# Shaping a minibinder against a Nitratiruptor protein

A tryptophan on a strand, next to a loop carrying glycine and arginine, is the landmark of this binding site. The site also includes helices bearing isoleucine, threonine and tyrosine, and a loop with exposed backbone. The target is a phospholipase D-like domain-containing protein from an unclassified Nitratiruptor.

Target sequence: MKKFFLILVFTCFLLSSPLTTEQKIYTTILKALFPKDSIIRIWTDDPTKEDLLKLLPLNIKLTHKSNADILILYHTPNIKTDKMIFVGSYNLLKIYKEQAIGGFYWQKGRPNLIFIKPNLQKYHLILPKELQKYEEESF

The binder is a 78-residue minibinder with two helices.

Starting sequence: NKKKKKEKNEFFRDSIDDEIDQIKKKISVLIFILKFFKDLSDEIRSFILFLIFQLKKRLNKVEGKKKAIEDDDAEDDD

A model of the two together, with the target as the first chain:
């Protein structure tokens, strides 16, 4: 018998890779920013993060900057755009503090999530209650 | 700010703990398969051992992140 049923159940279980902590955090962020069940068009300047974003349990489409709903930046300090910016490092959050709605980054192995309230207001964004504790009046 | 720091870290701790729990469950399932189905081919057995190895590496990395948050919390207690 080989417990054929158990192998089938375990195969289905194994095909579902657990989300990383970073993926869960970005899922929460993107659901909050785009609460409708629509395609979220994202551009990122980090090719290694494209796989992370494509695997989120959201309707994600990686696009060019000109078509994106949001730019997620890890490296580029000089992008000129009217589009929503979210950053992946402390240094970029400092550079983009007047425009980026927020950032998420690891510092000394510790996670940091920050939303910049004046910039959220510019895009008419109201975060759900569970994320409001990460809002700051300035950076 | 100690109370605000612990509240901010709760979401991250919960996310990290959930990832650890899911990885441990998958490892336990794979070990059970190896133990219960002893007539697996050498190829399938080696593949399962490889998966366990990769999951253990990932587990070690995520447990390091958990320790970093615990050290962050403990710094305020010392």
């Amino acid at each position: 018998m080989k417990k054929f049923f158990l192998i089938l159940v375990f195969t289905c279980f194994l095909l579902s890779s657990p989300l990383t902590t970073e993926q869960k955090i970005y899922t929460t962020i993107l659901k909050a920013l785009f609460p409708k069940d629509s395609i979220i068009r994202i551009w990122t300047d980090d090719p290694t993060k494209e796989d992370l974003l494509k695997l989120l349990p959201l309707n994600i489409k990686l696009t060019h900057k000109s078509n994106a709903d949001i730019l997620i930046l890890y490296h580029t300090p000089n992008i000129k755009t009217d589009k929503m910016i979210f950053v992946g490092s402390y240094n970029l959050l400092k550079i983009y503090k007047e425009q980026a709605i927020g950032g998420f980054y690891w510092q000394k192995g510790r996670p940091n999530l920050i939303f910049i309230k004046p910039n959220l207001q510019k895009y008419h964004l109201i975060l759900p209650k569970e994320l409001q504790k990460y809002e700051e009046e300035s950076f | 700010n100690k109370k605000k720091k612990k509240e901010k870290n709760e979401f991250f701790r919960d996310s990290i703990d959930d990832e650890i729990d899911q990885i441990k469950k998958k490892i336990s399932v794979l070990i059970f398969i190896l133990k219960f189905f002893k007539d697996l081919s050498d190829e399938i057995r080696s593949f399962i051992l490889f998966l366990i190895f990769q999951l253990k590496k990932r587990l070690n990395k995520v447990e390091g992140k958990k320790k970093a948050i615990e050290d962050d919390d403990a710094e305020d207690d010392d």

All structures and changes in binding described here come from computation, not experiment. Each candidate is built on the working design, the best so far, and compared with it.

## Candidate 1

Q: Binder Phe36, in the first helix, has no steady target contact. What does Phe36→Glu do?

A: The substitution is predicted to be tolerated, but is not kept. Glu36 also finds no partner, which probably explains the indifference. Nearby, binder Asp39 gains a salt bridge to target Lys3.

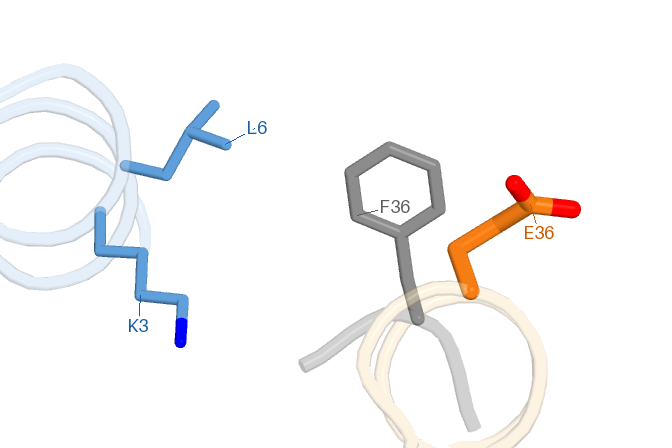
Phe36→Glu, with the old side chain gray, the new one orange, and target Lys3 and Leu6 blue. Throughout, dashed lines are the polar contacts of just the one model drawn; the text follows the consensus of the predictions, so the two can differ.

## Candidate 2

Q: Binder Phe11, in the first helix, rests against target Ile25, Thr28 and Tyr134, while binder Asp39, in the loop, has no steady partner. How do Phe11→Tyr and Asp39→Glu fare together?

A: Predicted binding is weaker, and both are dropped. No reliable bound arrangement emerges. A hydroxyl may be costly to bury in this largely nonpolar patch, though the two effects cannot be separated.

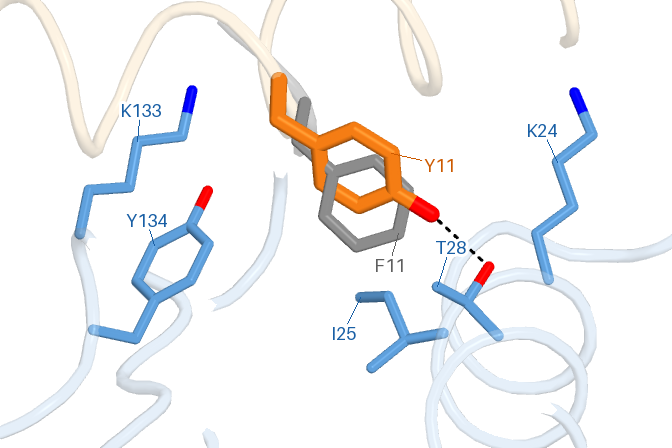
Phe11→Tyr beside target Ile25, Thr28 and Tyr134.

## Candidate 3

Q: Binder Phe12, in the first helix, nestles among target Ile25, Pro111, Leu113 and Tyr134. Binder Lys65, in the second, lies against target Trp106. What follows from Phe12→Pro with Lys65→Asn?

A: The pair is predicted to be severely damaging and is discarded. The complex cannot be modelled with confidence. Proline is a plausible cause, since it removes an aromatic ring and disrupts helices, but it is not tested alone.

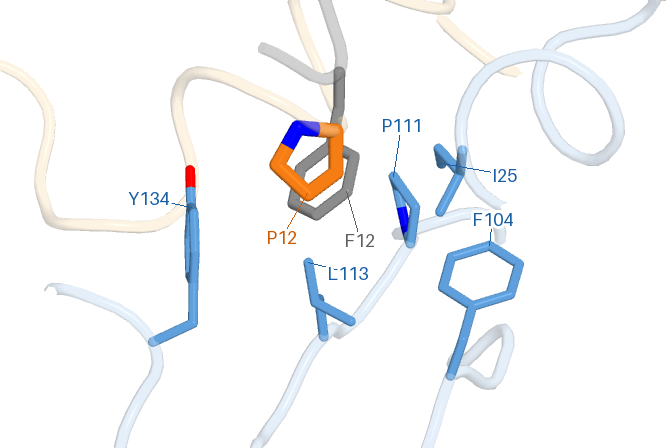
Phe12→Pro among target Ile25, Pro111, Leu113 and Tyr134.

## Candidate 4

Q: Binder Lys8, in the first helix, meets target Tyr134 through packing and a backbone hydrogen bond, and forms a salt bridge with target Glu136. What about Lys8→Ile?

A: Predicted binding is much weaker, so lysine stays. The binder's placement becomes uncertain. Isoleucine cannot pair with a carboxylate, and its branched shape may fit poorly along the tyrosine.

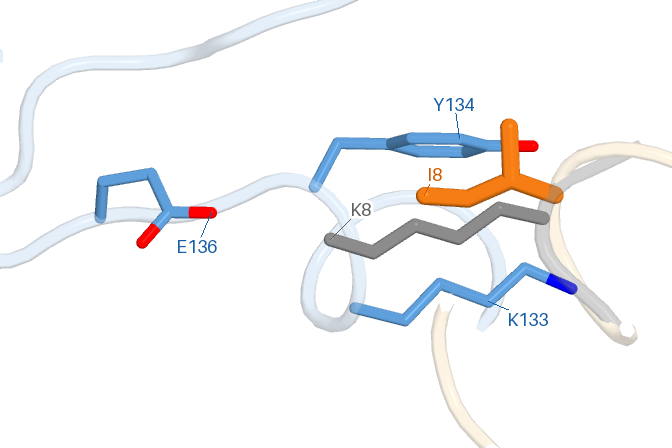
Lys8→Ile with target Lys133, Tyr134 and Glu136.

## Candidate 5

Q: Phe11→Ala changes the binder residue that covers target Ile25, Thr28 and Tyr134. What is the effect?

A: It is predicted to be highly damaging, and Phe11 remains. No trustworthy model of the contacts results. A methyl group is probably too small to cover this patch, suggesting a need for nonpolar bulk.

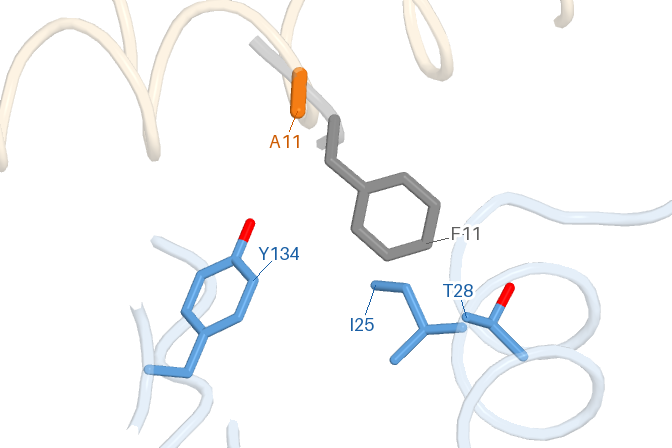
Phe11→Ala facing target Ile25, Thr28 and Tyr134.

## Candidate 6

Q: From the second helix, binder Arg58 hydrogen-bonds to the backbone of target Pro18. How does Arg58→Phe compare?

A: Predicted binding is weaker, and arginine is retained. The bound geometry is unresolved, but phenylalanine has no side-chain donor for a backbone carbonyl, a likely reason for the loss.

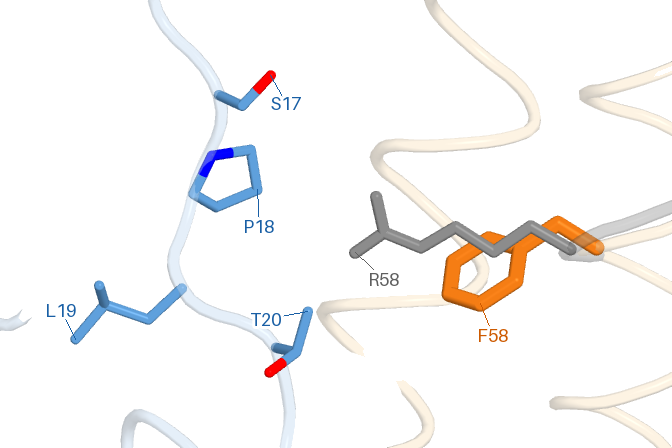
Arg58→Phe near target Ser17, Pro18, Leu19 and Thr20.

## Candidate 7

Q: Binder Phe36 lacks a steady partner, whereas binder Glu75, late in the second helix, forms a salt bridge with target Arg110. What do Phe36→Asn and Glu75→Ala bring?

A: They are predicted to be tolerated, and the working design stays unchanged. Neither new residue holds a target contact. Binder Leu40 now touches target Leu6, and binder Lys5 no longer sits near the like-charged target Arg110. The salt bridge may be worth little, or these shifts may offset its loss.

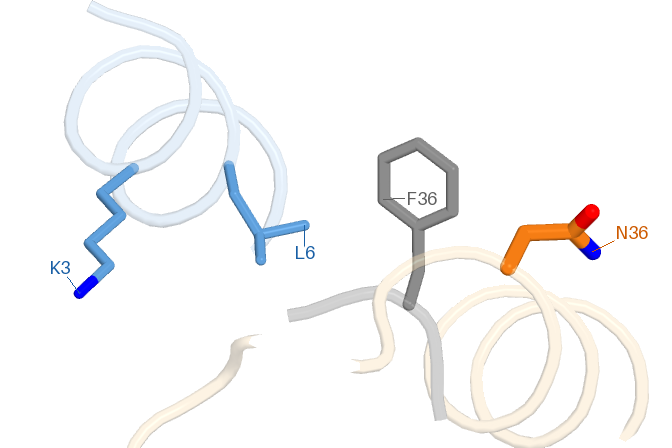
Phe36→Asn with target Lys3 and Leu6.

## Candidate 8

Q: Binder Glu19, midway along the first helix, leans on target Thr20 and hydrogen-bonds to both backbone and side chain of target Thr21. What happens with Glu19→Tyr?

A: Much weaker binding is predicted, so Glu19 stays. The binder has no dependable position on the target. A bulky phenol probably cannot reproduce the way a carboxylate accepts hydrogen bonds at the start of this target helix.

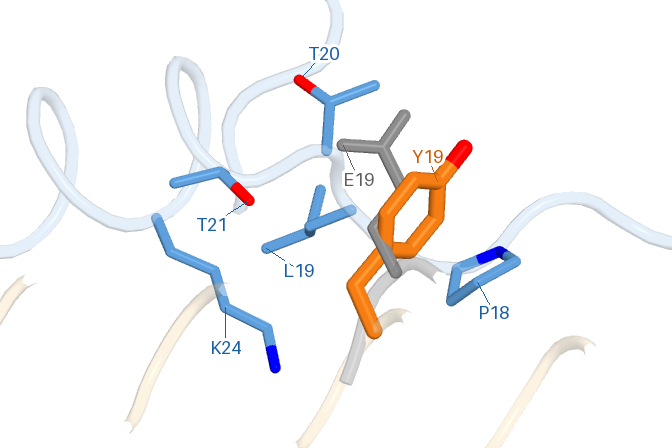
Glu19→Tyr beside target Thr20, Thr21 and Lys24.

## Candidate 9

Q: Early in the first helix, binder Glu7 makes a backbone hydrogen bond to target Lys133. Does Glu7→Thr matter?

A: Predicted binding is about the same, and the substitution is not adopted. Thr7 makes the same bond, presumably because a backbone contact depends little on the side chain. Binder Lys5 again loses its proximity to target Arg110.

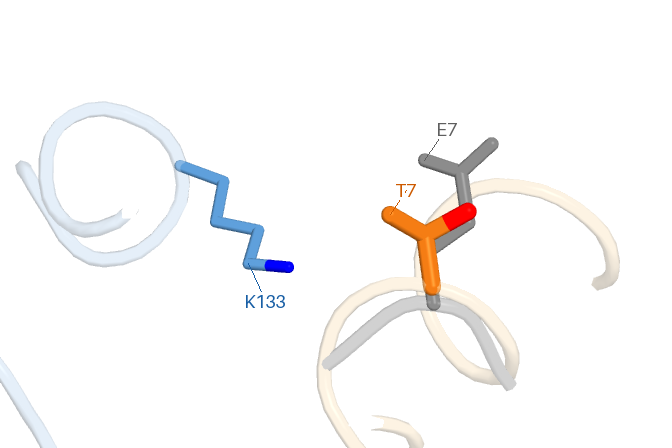
Glu7→Thr next to target Lys133.

## Candidate 10

Q: Binder Phe11 contacts target Ile25, Thr28 and Tyr134, and binder Ala68, in the second helix, sits against target Gly109. Where do Phe11→Val and Ala68→Gly lead?

A: The combination is predicted to be damaging and is set aside. Its contacts are too uncertain to describe. Valine may be too short for the patch, and glycine may loosen the helix; either or both could be responsible.

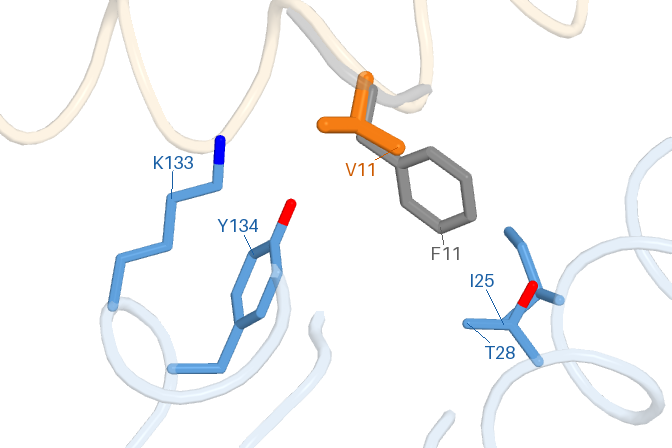
Phe11→Val near target Ile25, Thr28 and Tyr134.

## Candidate 11

Q: Binder Lys65 lies against target Trp106. What does Lys65→Asn do alone?

A: It is predicted to be advantageous and enters the working design. Asn65 still touches the tryptophan. Binder Ser15 gains packing and a backbone hydrogen bond with target Thr21. Target Arg110 now meets binder Ala68, while losing its salt bridge to binder Glu75 and its proximity to binder Lys5.

A short, neutral side chain may suit a surface carrying target Lys108 and Arg110 better than another positive charge does. This result also points to proline as the problem in candidate 3.

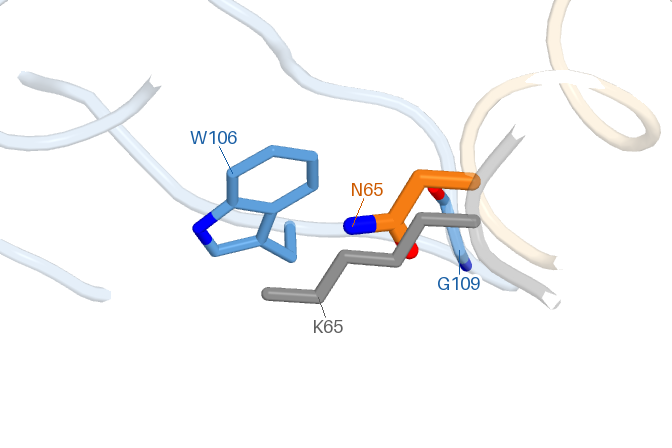
Lys65→Asn beside target Trp106 and Gly109.

## Candidate 12

Q: In the first helix, binder Ile16 touches target Thr21, while binder Glu19 hydrogen-bonds to that threonine and contacts target Thr20. How do Ile16→Val and Glu19→His perform?

A: Predicted binding is weaker, and neither is kept. Both new residues preserve the old contacts, so these do not explain the decline. Lost charge or reduced nonpolar bulk might contribute.

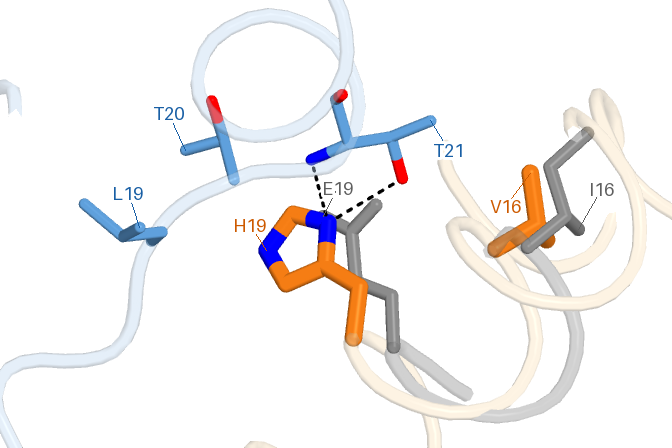
Glu19→His and Ile16→Val with target Leu19, Thr20 and Thr21.

## Candidate 13

Q: Binder Ser15, in the first helix, meets target Thr21 through packing and a backbone hydrogen bond. What comes of Ser15→Phe?

A: Stronger binding is predicted, and Phe15 is carried forward. It loses the hydrogen bond but spreads across target Thr21, Lys24 and Ile25, probably burying more nonpolar surface. Binder Phe11 leaves target Ile25 and settles against Tyr134. Farther away, binder Leu30 reaches target Leu14, and binder Asp39 forms a salt bridge with target Lys3.

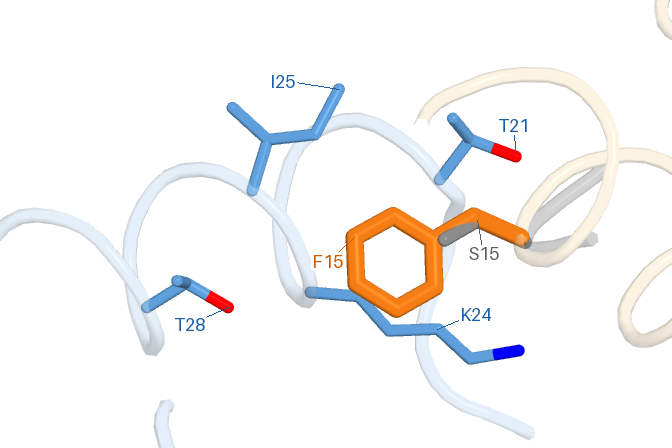
Ser15→Phe among target Thr21, Lys24, Ile25 and Thr28.

## Candidate 14

Q: Binder Phe47, in the second helix, only grazes target Leu15. What does Phe47→Asn change?

A: Predicted binding is essentially unchanged, and Phe47 stays. Asn47 has no lasting target contact, suggesting that the ring adds little to the interface.

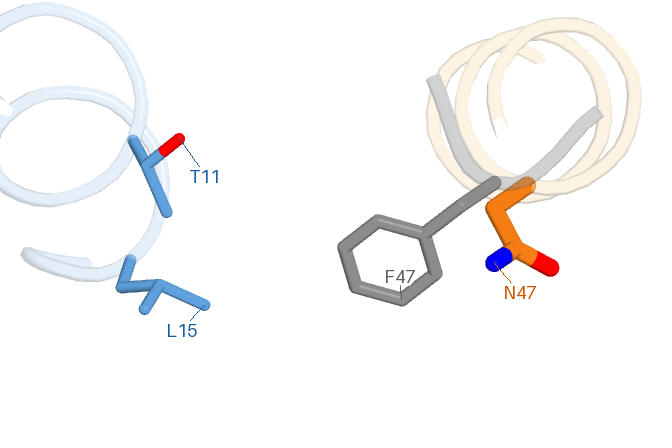
Phe47→Asn near target Thr11 and Leu15.

## Candidate 15

Q: Binder Ile16 touches target Thr21, and binder Asp72, in the second helix, lies against target Arg110 in a salt bridge. What about Ile16→Leu with Asp72→Tyr?

A: The pair is predicted to be tolerated but is not taken up. Each new residue touches the same partner as before, although the salt bridge disappears, as does a contact between binder Phe37 and target Lys3. A ring against the arginine may compensate for the lost charge pair.

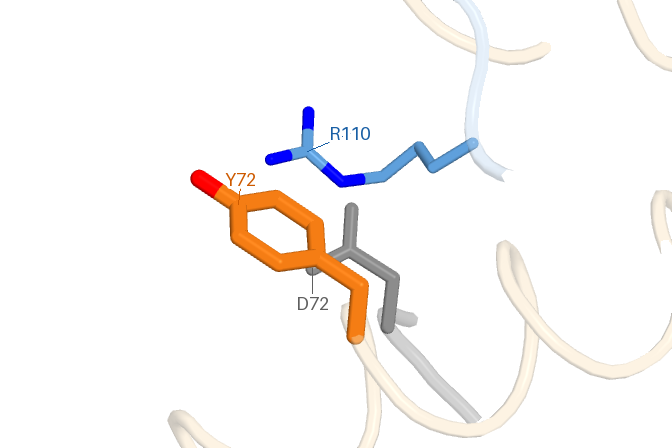
Asp72→Tyr beside target Arg110.

## Candidate 16

Q: Binder Phe11 now rests on target Thr28 and Tyr134. Along the same helix, binder Lys26 hydrogen-bonds to the backbone of target Leu14 and Ser16 and touches Leu14 and Pro18. How do Phe11→Met and Lys26→Gln fare?

A: Together they are predicted to be advantageous, and both join the working design. Met11 lies against target Leu131 and Tyr134, while Gln26 touches target Leu15 and hydrogen-bonds to its backbone. Binder Asp18 loses its salt bridge to target Lys24.

With binder Phe15 covering target Ile25, a long, flexible methionine may be free to fill neighbouring space, and glutamine's amide suits exposed backbone. Neither can be credited alone.

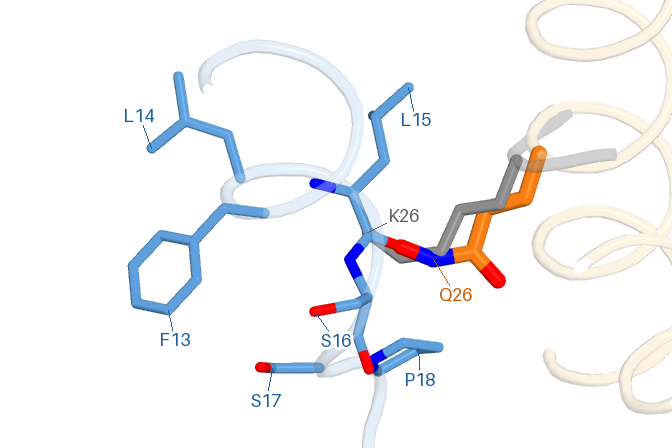
Lys26→Gln alongside target Leu14, Leu15, Ser16 and Pro18.

## Candidate 17

Q: Binder Glu19 engages target Thr20 and Thr21, while binder Val29, also in the first helix, now has no steady partner. What results from Glu19→Asp with Val29→Thr?

A: Predicted binding is weaker, and both are rejected. Asp19 keeps glutamate's contacts and Thr29 makes none, but binder Asn65 loses a hydrogen bond it had acquired to the backbone of target Gly109. The shorter acid may shift the binder, though threonine could also play a part.

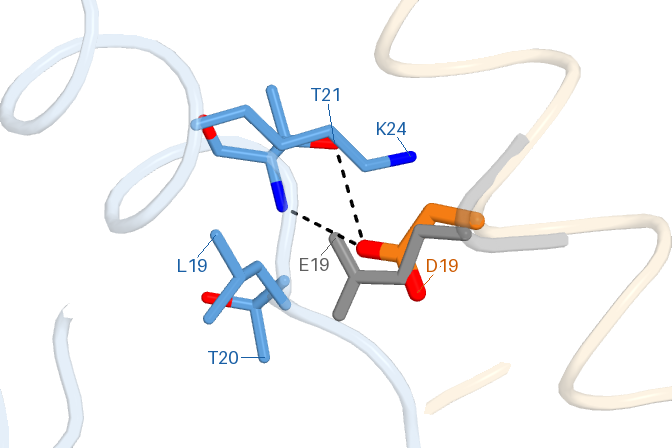
Glu19→Asp near target Thr20, Thr21 and Lys24.

## What the target wants

Candidate 16 is the best design overall. It carries Phe11→Met, Ser15→Phe, Lys26→Gln and Lys65→Asn, with a confidently modelled interface and much stronger predicted binding than the start.

Final sequence: NKKKKKEKNEMFRDFIDDEIDQIKKQISVLIFILKFFKDLSDEIRSFILFLIFQLKKRLNKVEGNKKAIEDDDAEDDD

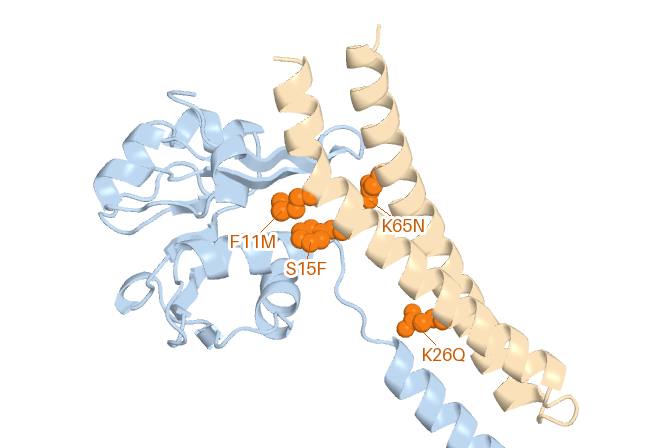
The final complex, with the target pale blue, the binder pale orange and side chains that differ from the start as orange spheres.

The predictions favor a nonpolar core at binder positions 11, 12 and 15, covering the target surface around Ile25 and Tyr134. Phenylalanine suits 12 and 15, while 11 appears to need a sizeable nonpolar side chain such as methionine or phenylalanine.

Around that core, they favor well-placed polar groups on the binder: Lys8 for target Glu136, Glu19 for target Thr21, Arg58 and possibly Gln26 for the target backbone at Pro18 and Leu15, and a small, neutral Asn65 beside target Trp106. Binder positions 7, 36, 47, 72 and 75 appear more permissive.

The predictions argue against proline at binder position 12, small or hydroxyl-bearing side chains at 11, and hydrophobic replacements at 8 or 58. They also discourage replacing Glu19: every candidate that does so has weaker predicted binding, even when its hydrogen bonds survive.